Interviewer: A lone phenylalanine, flanked by lysines on a helix, marks this site on UPF0250 protein CMP95_11285 from Gammaproteobacteria.

The target is: MNNRIPLENLKIQFPCEYPIKVIGTTSPKFFMTVMQILLKYDPSLSLAKTSERMSREGKYTSITFQFFAQGEQQLKSMFAELKNCSMVRLVL

The starting minibinder is: QDYLYHGQLVDGNLFIYNFDTRKTYRLPLSETALSLTDSSLQEIESDEKGNVLAFKILDDDEEPIETTEVDKNQ

Modelled complex:
């Protein structure tokens, strides 16, 4: 028997702050491109709500945003737009 | 595969939620995997139905350094 964290405790309850991690190929325009997309879905984003890290040799960049999520549809629309961006490899 | 996933770390486990199927996957991460999550490329391996099969951490050459497979006893 698996007495683990119940599934309902893992569900995202909207609205909420949703830490979104976007991983992609390092480029001079990566941050700006992703930020402009996310701002369409959460205009409250600011530089203070972001953090950025690079892979060991700098080939990839990871940006975490303190995104204000209002629902699954908002997230799905944002994700679809990010997937159309060639620099983006993964959204968590 | 066009599925939307959410990942959350809780007590050394990566929980992955598929927004489309509403299924959750628990992947216990090694200490090595946990130390690499912020500094490495990561990949979710899924089948065509959106079931998560594995979580992979890749080096800059996109070669797996760590792979955590989903426990079939979900």
């Amino acid at each position: 028997m698996n007495n683990r964290i119940p599934l309902e405790n893992l569900k995202i309850q909207f609205p909420c702050e949703y830490p979104i991690k976007v991983i992609g190929t390092t480029s001079p325009k990566f941050f700006m491109t992703v930020m402009q997309i996310l701002l369409k879905y959460d205009p409250s984003l600011s530089l203070a709500k972001t953090s950025e890290r690079m892979s060991r040799e700098g080939k990839y960049t990871s940006i975490t945003f303190q995104f204000f999520a209002q629902g699954e549809q908002q997230l799905k629309s944002m994700f679809a737009e990010l997937k159309n961006c060639s620099m983006v490899r993964l959204v968590l | 595969q066009d599925y939307l996933y959410h990942g959350q770390l809780v007590d050394g486990n990566l929980f992955i939620y598929n927004f489309d199927t509403r299924k959750t996957y628990r992947l216990p991460l090694s200490e090595t995997a946990l130390s690499l999550t912020d500094s490495s490329l990561q990949e979710i391996e899924s089948d065509e139905k959106g079931n998560v099969l594995a979580f992979k951490i890749l080096d800059d050459d996109e070669e797996p350094i760590e792979t955590t497979e989903v426990d079939k006893n979900q």

How do we judge its mutations?

Designer: Each round is compared with the incumbent, the best design so far. All structures and changes in binding are computed, with none measured.

Interviewer: We begin with Arg22Leu/Thr37Glu/Leu41Thr. Arg22 forms a salt bridge with target Glu72, Thr37 has no steady partner, and Leu41 rests against target Tyr60 and Arg89.

Designer: The predicted effect is negative, and the binder cannot be placed reliably. Losing the bridge or the leucine's packing may be responsible.

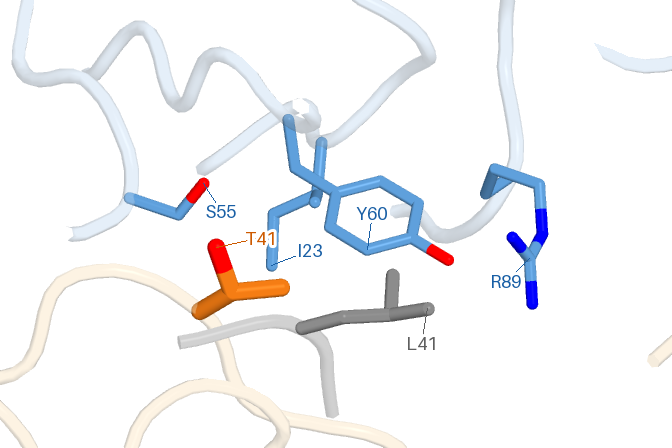
Leu41Thr is shown with the old side chain gray, the new one orange, and target residues including Tyr60 and Arg89 blue. In every panel, a dashed line is a polar contact in that particular model; a bond that most other predictions lack is treated as absent in the text.

Interviewer: What about Gly7Ala, where the first strand grazes target Leu92?

Designer: The modelled interface improves, giving a new incumbent. Alanine brushes target Tyr18 and Leu92, and binder Asp60 gains hydrogen bonds, perhaps through subtle repositioning.

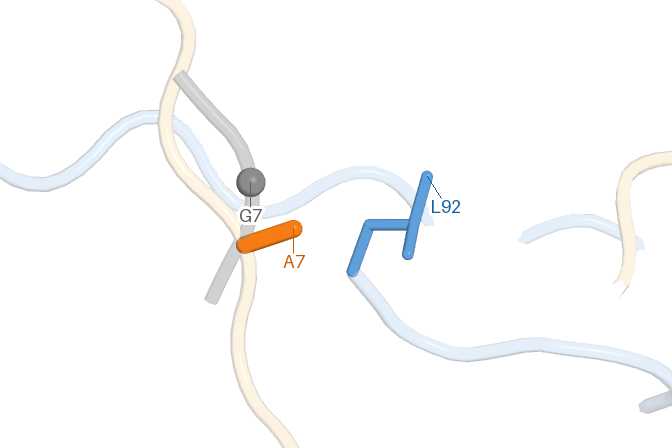
Gly7Ala appears beside target Leu92.

Interviewer: Ile44Ser changes a fourth-strand residue with no consistent target contact.

Designer: It is far less likely to bind, by the model, with no dependable pose. Contacts don't explain this; isoleucine may support the binder's fold.

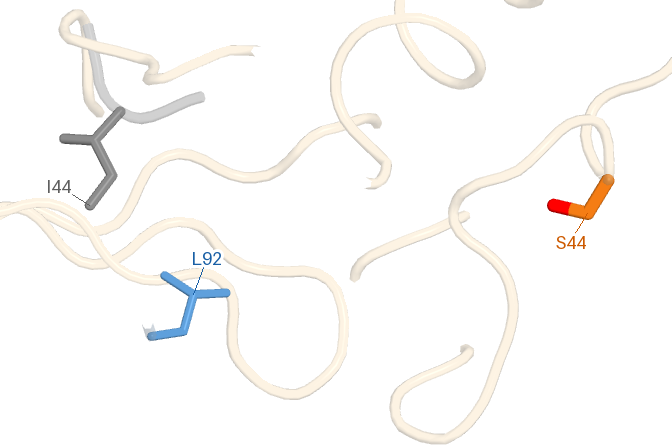
Ile44Ser is overlaid on the earlier pose near target Leu92.

Interviewer: And His6Ala/Arg22Lys? His6 touches target Phe79 and hydrogen-bonds to target Tyr18, while Arg22, on the third strand, now hardly reaches target Glu72.

Designer: The pair is predicted to stabilize the complex greatly and is kept. Ala6 meets Phe79, and Lys22 forms a salt bridge with Glu72. Reduced crowding or better charge pairing could contribute.

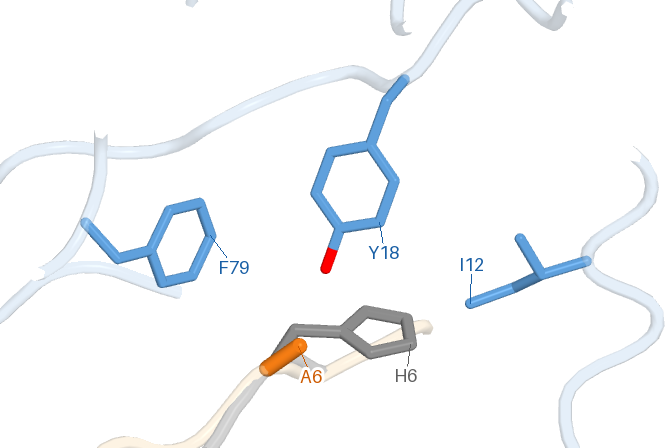
His6Ala is shown with target Ile12, Tyr18 and Phe79.

Interviewer: Leu4Arg replaces a loop leucine lying against target Lys76, Ala80 and Lys83.

Designer: The modelled interface deteriorates sharply. Arginine retains only Ala80, and its positive charge probably suits the flanking lysines poorly.

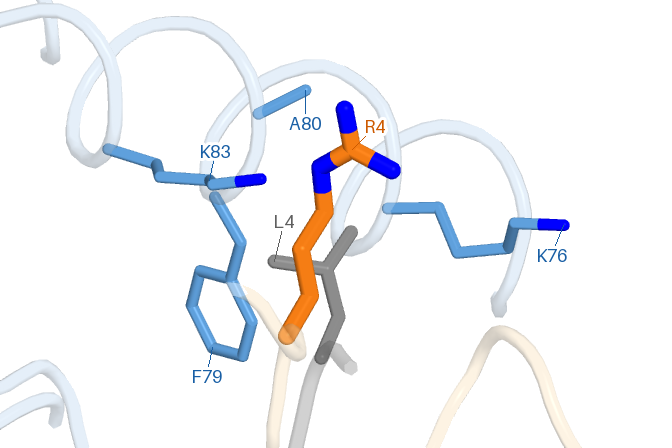
Leu4Arg faces target Lys76, Phe79, Ala80 and Lys83.

Interviewer: How does Tyr5Val/Tyr17Lys/Phe19Glu fare? On the target, Tyr5 skims Phe79 and Val91, Tyr17 contacts Leu10 and Glu72, and Phe19 covers Glu72, Leu75, Lys76 and Phe79.

Designer: The predicted effect is strongly negative, leaving no trustworthy pose. Replacing aromatic rings with charges plausibly spoils hydrophobic packing, though no mutation is isolated.

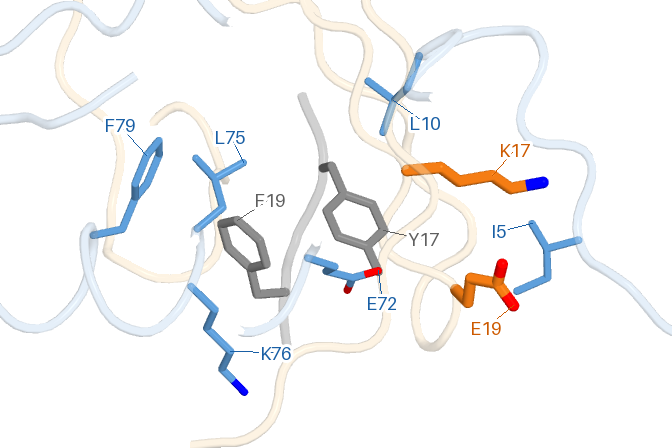
Phe19Glu and Tyr17Lys are overlaid on the earlier pose near target Leu10, Glu72 and Phe79.

Interviewer: Consider Ala7Val/Gln8Glu/Thr24Ser, all on strands. Ala7 touches target Leu92, and its backbone hydrogen-bonds to target Tyr18. Gln8 also meets Tyr18, and Thr24 meets target Leu10.

Designer: Binding becomes much less likely, by the model, and placement is uncertain. Branched valine may crowd the strand, but either companion could matter.

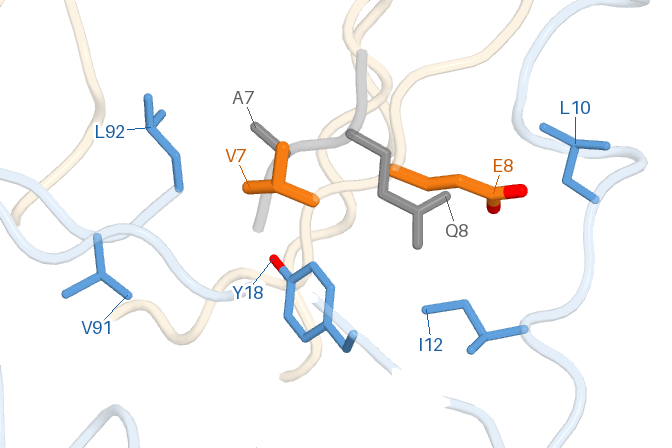
Ala7Val and Gln8Glu appear near target Tyr18 and Leu92.

Interviewer: Ser39Leu/Asp60Gln alters two loops. Ser39 lightly touches target Met54, Ser55 and Arg56. Asp60 hydrogen-bonds to target Ser55 and the backbone of Glu57, Gly58 and Lys59.

Designer: This is predicted to destabilize the complex severely, with no reliable pose. Disruption of the aspartate's network is a reasonable suspect.

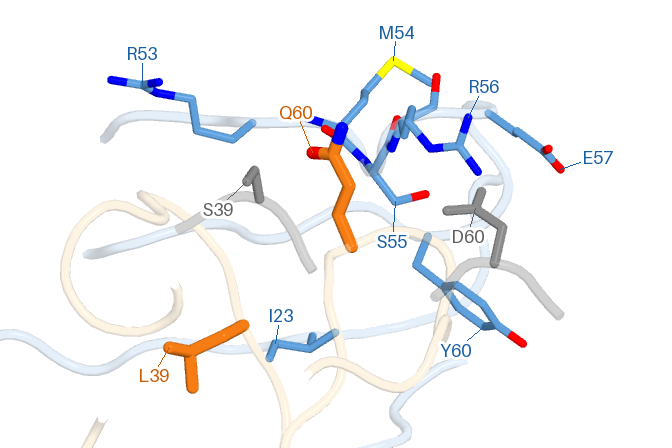
Asp60Gln and Ser39Leu are overlaid on the earlier pose near target Ser55, Arg56 and Glu57.

Interviewer: Ala7Gly restores glycine where alanine contacts target Tyr18 and Leu92.

Designer: The predicted effect is positive, so glycine stays. It only brushes those residues, while binder Ile44 and Phe55 gain packing against target Leu90 and Leu92. The preference may have reversed because His6Ala/Arg22Lys changes how the strand sits.

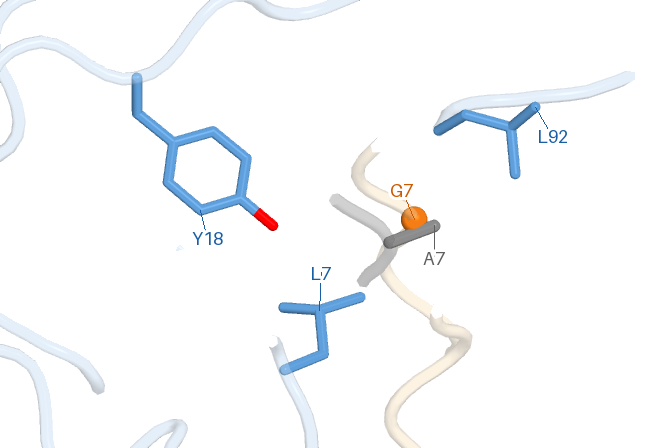
Ala7Gly is shown with target Leu7, Tyr18 and Leu92.

Interviewer: And Gly7Leu, at that same lightly touching position?

Designer: The modelled interface deteriorates markedly. Leucine makes alanine's contacts, but the packing from binder Ile44 and Phe55 disappears. Its bulk probably holds the surfaces apart.

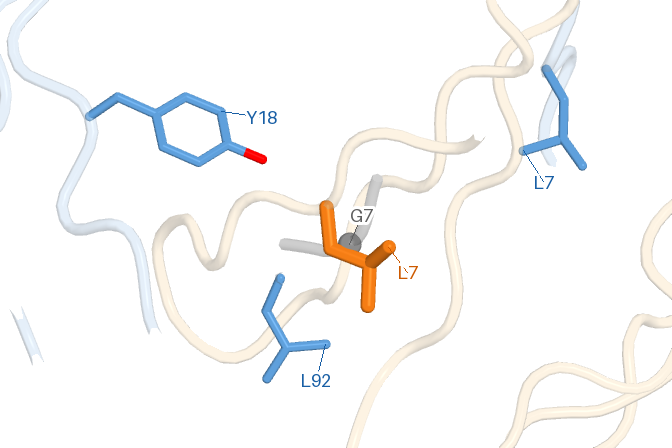
Gly7Leu appears among target Leu7, Tyr18 and Leu92.

Interviewer: Val10Trp changes a first-strand residue lacking a steady target partner.

Designer: The design is much less likely to bind, by the model, and has no convincing pose. The contacts offer no explanation.

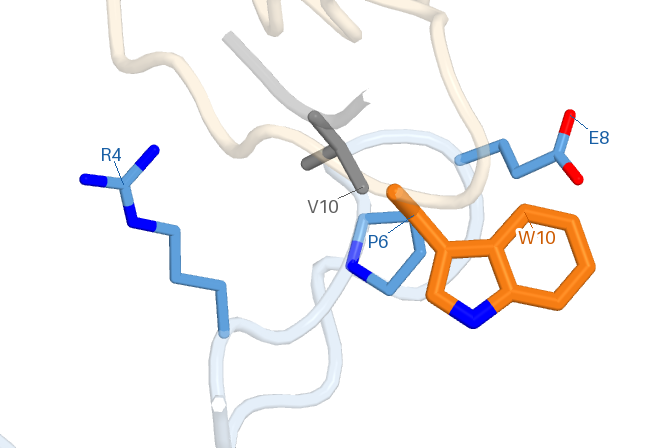
Val10Trp is overlaid on the earlier pose near target Arg4, Pro6 and Glu8.

Interviewer: What of Asp60Gln alone? The aspartate hydrogen-bonds along the target loop from Ser55 to Lys59.

Designer: It is predicted to destabilize the complex greatly, again without a secure placement. A short carboxylate likely fits the loop's backbone amides better than longer, neutral glutamine.

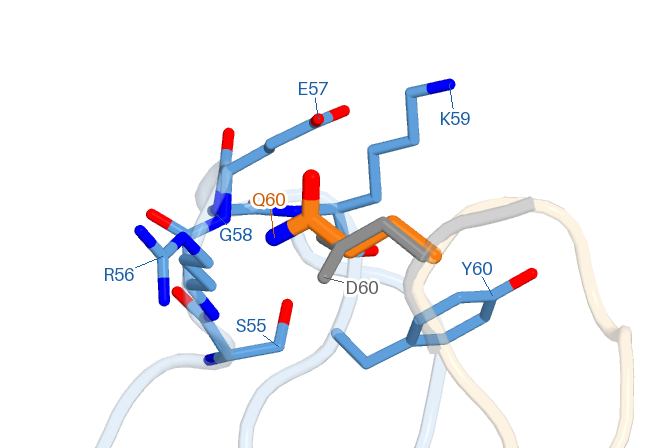
Asp60Gln is overlaid on the earlier pose beside target Ser55 through Tyr60.

Interviewer: Asp59Ala alters its loop neighbour, which just grazes target Tyr60.

Designer: The predicted effect is strongly negative. Alanine skims target Arg56, and binder Asp20 loses its salt bridge to target Lys76. Asp59 may shape the binder's loop, since its direct contacts explain little.

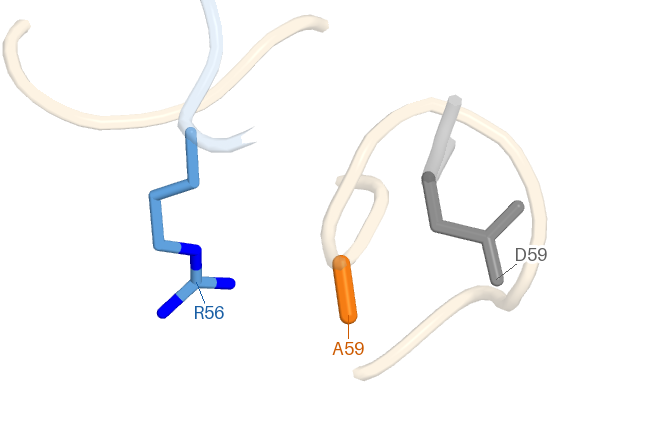
Asp59Ala appears beside target Arg56.

Interviewer: Take Phe15Asn/Thr37Tyr/Asp61Tyr. Second-strand Phe15 touches target Leu7 and Glu8, and helical Thr37 makes a backbone hydrogen bond to target Lys21. Loop residue Asp61 pairs with target Lys59, close to negatively charged target Glu57.

Designer: The modelled interface improves, and all three carry forward. Asn15 meets target Leu10, Tyr37 keeps the hydrogen bond while packing against target Lys21 and Leu92, and Tyr61 lies against Glu57. Added packing or reduced repulsion may help, but the contributions are inseparable.

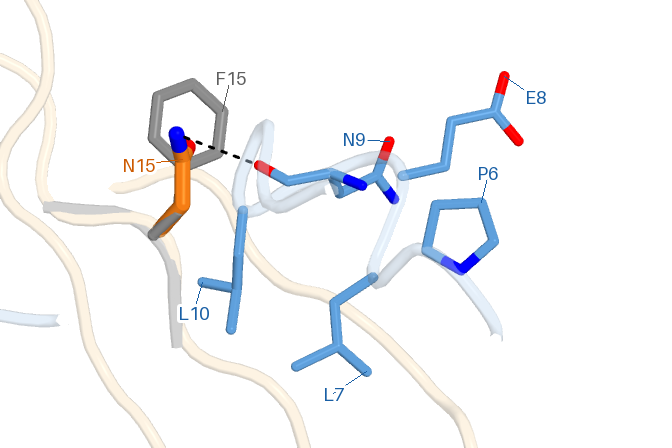
Phe15Asn is shown beside target Pro6 through Leu10.

Interviewer: Asp60Asn puts an amide in place of the carboxylate holding the target's Ser55 loop.

Designer: Binding is far less likely, by the model. The pose shifts, and asparagine hydrogen-bonds to target Arg53 instead. Since size hardly changes, the charge and paired acceptor oxygens appear important.

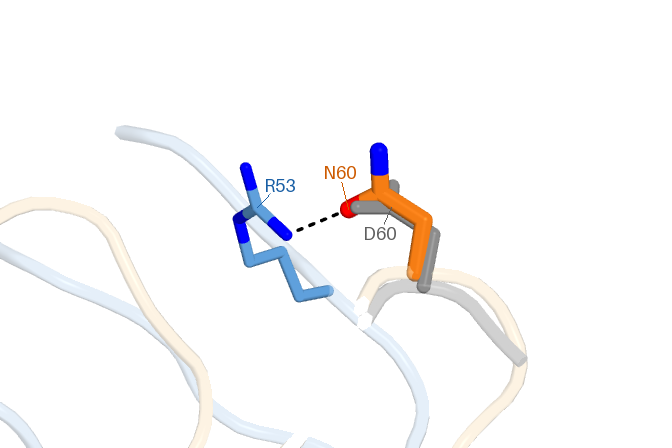
Asp60Asn appears near target Arg53, with the old binder overlaid on the new pose.

Interviewer: And Leu4Trp/Gln8Phe? Leu4 contacts target Lys76, Ala80 and Lys83. Gln8 touches target Ile12 and hydrogen-bonds to target Tyr18 and the Pro19 backbone.

Designer: The predicted effect is negative. Tryptophan adds target Phe79, while phenylalanine meets target Ile5, Ile12 and Tyr18 without those hydrogen bonds. Their loss, or tryptophan's bulk, may outweigh the added packing.

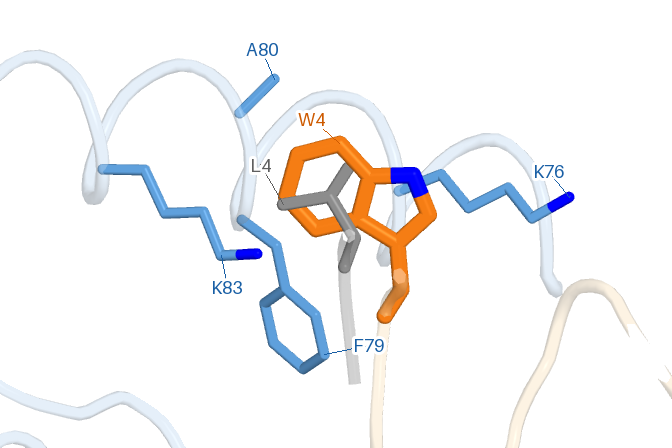
Leu4Trp faces target Lys76, Phe79, Ala80 and Lys83.

Interviewer: Which design comes out best overall?

Designer: The one carrying His6Ala/Phe15Asn/Arg22Lys/Thr37Tyr/Asp61Tyr, which the model finds far more likely to bind than the start: QDYLYAGQLVDGNLNIYNFDTKKTYRLPLSETALSLYDSSLQEIESDEKGNVLAFKILDDYEEPIETTEVDKNQ

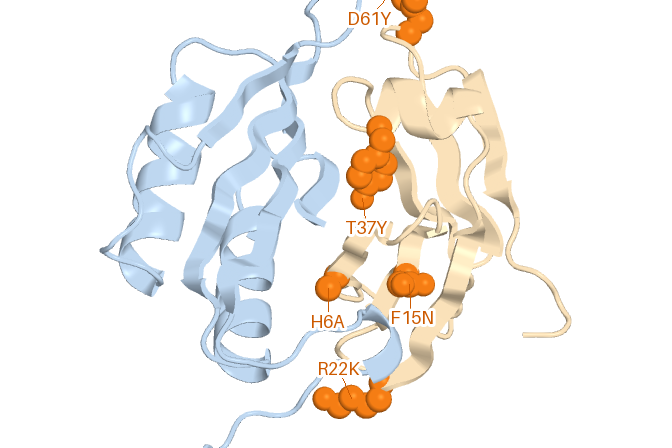
The final complex shows the target in pale blue, the binder in pale orange, and side chains differing from the start as orange spheres.

Interviewer: So what does this target want from a binder?

Designer: The predictions most clearly favor aspartate at binder position 60, hydrogen-bonding into the target's Ser55 to Lys59 loop. Along the target's Phe79 helix, they favor nonpolar Leu4, small Ala6 and aromatic Tyr17 and Phe19, with binder Asp20 and Lys22 pairing with target Lys76 and Glu72. On the target's strands, binder Gln8 supplies hydrogen bonds, while Tyr37 and Leu41 supply packing. Many of these preferences rest only on contacts or grouped mutations.

Binder position 7 fares best small, with glycine preferred in the final setting. The predictions disfavor arginine at 4, either amide at 60, and the mutations Val10Trp, Ile44Ser and Asp59Ala, which suggest that a residue can matter even with little direct contact.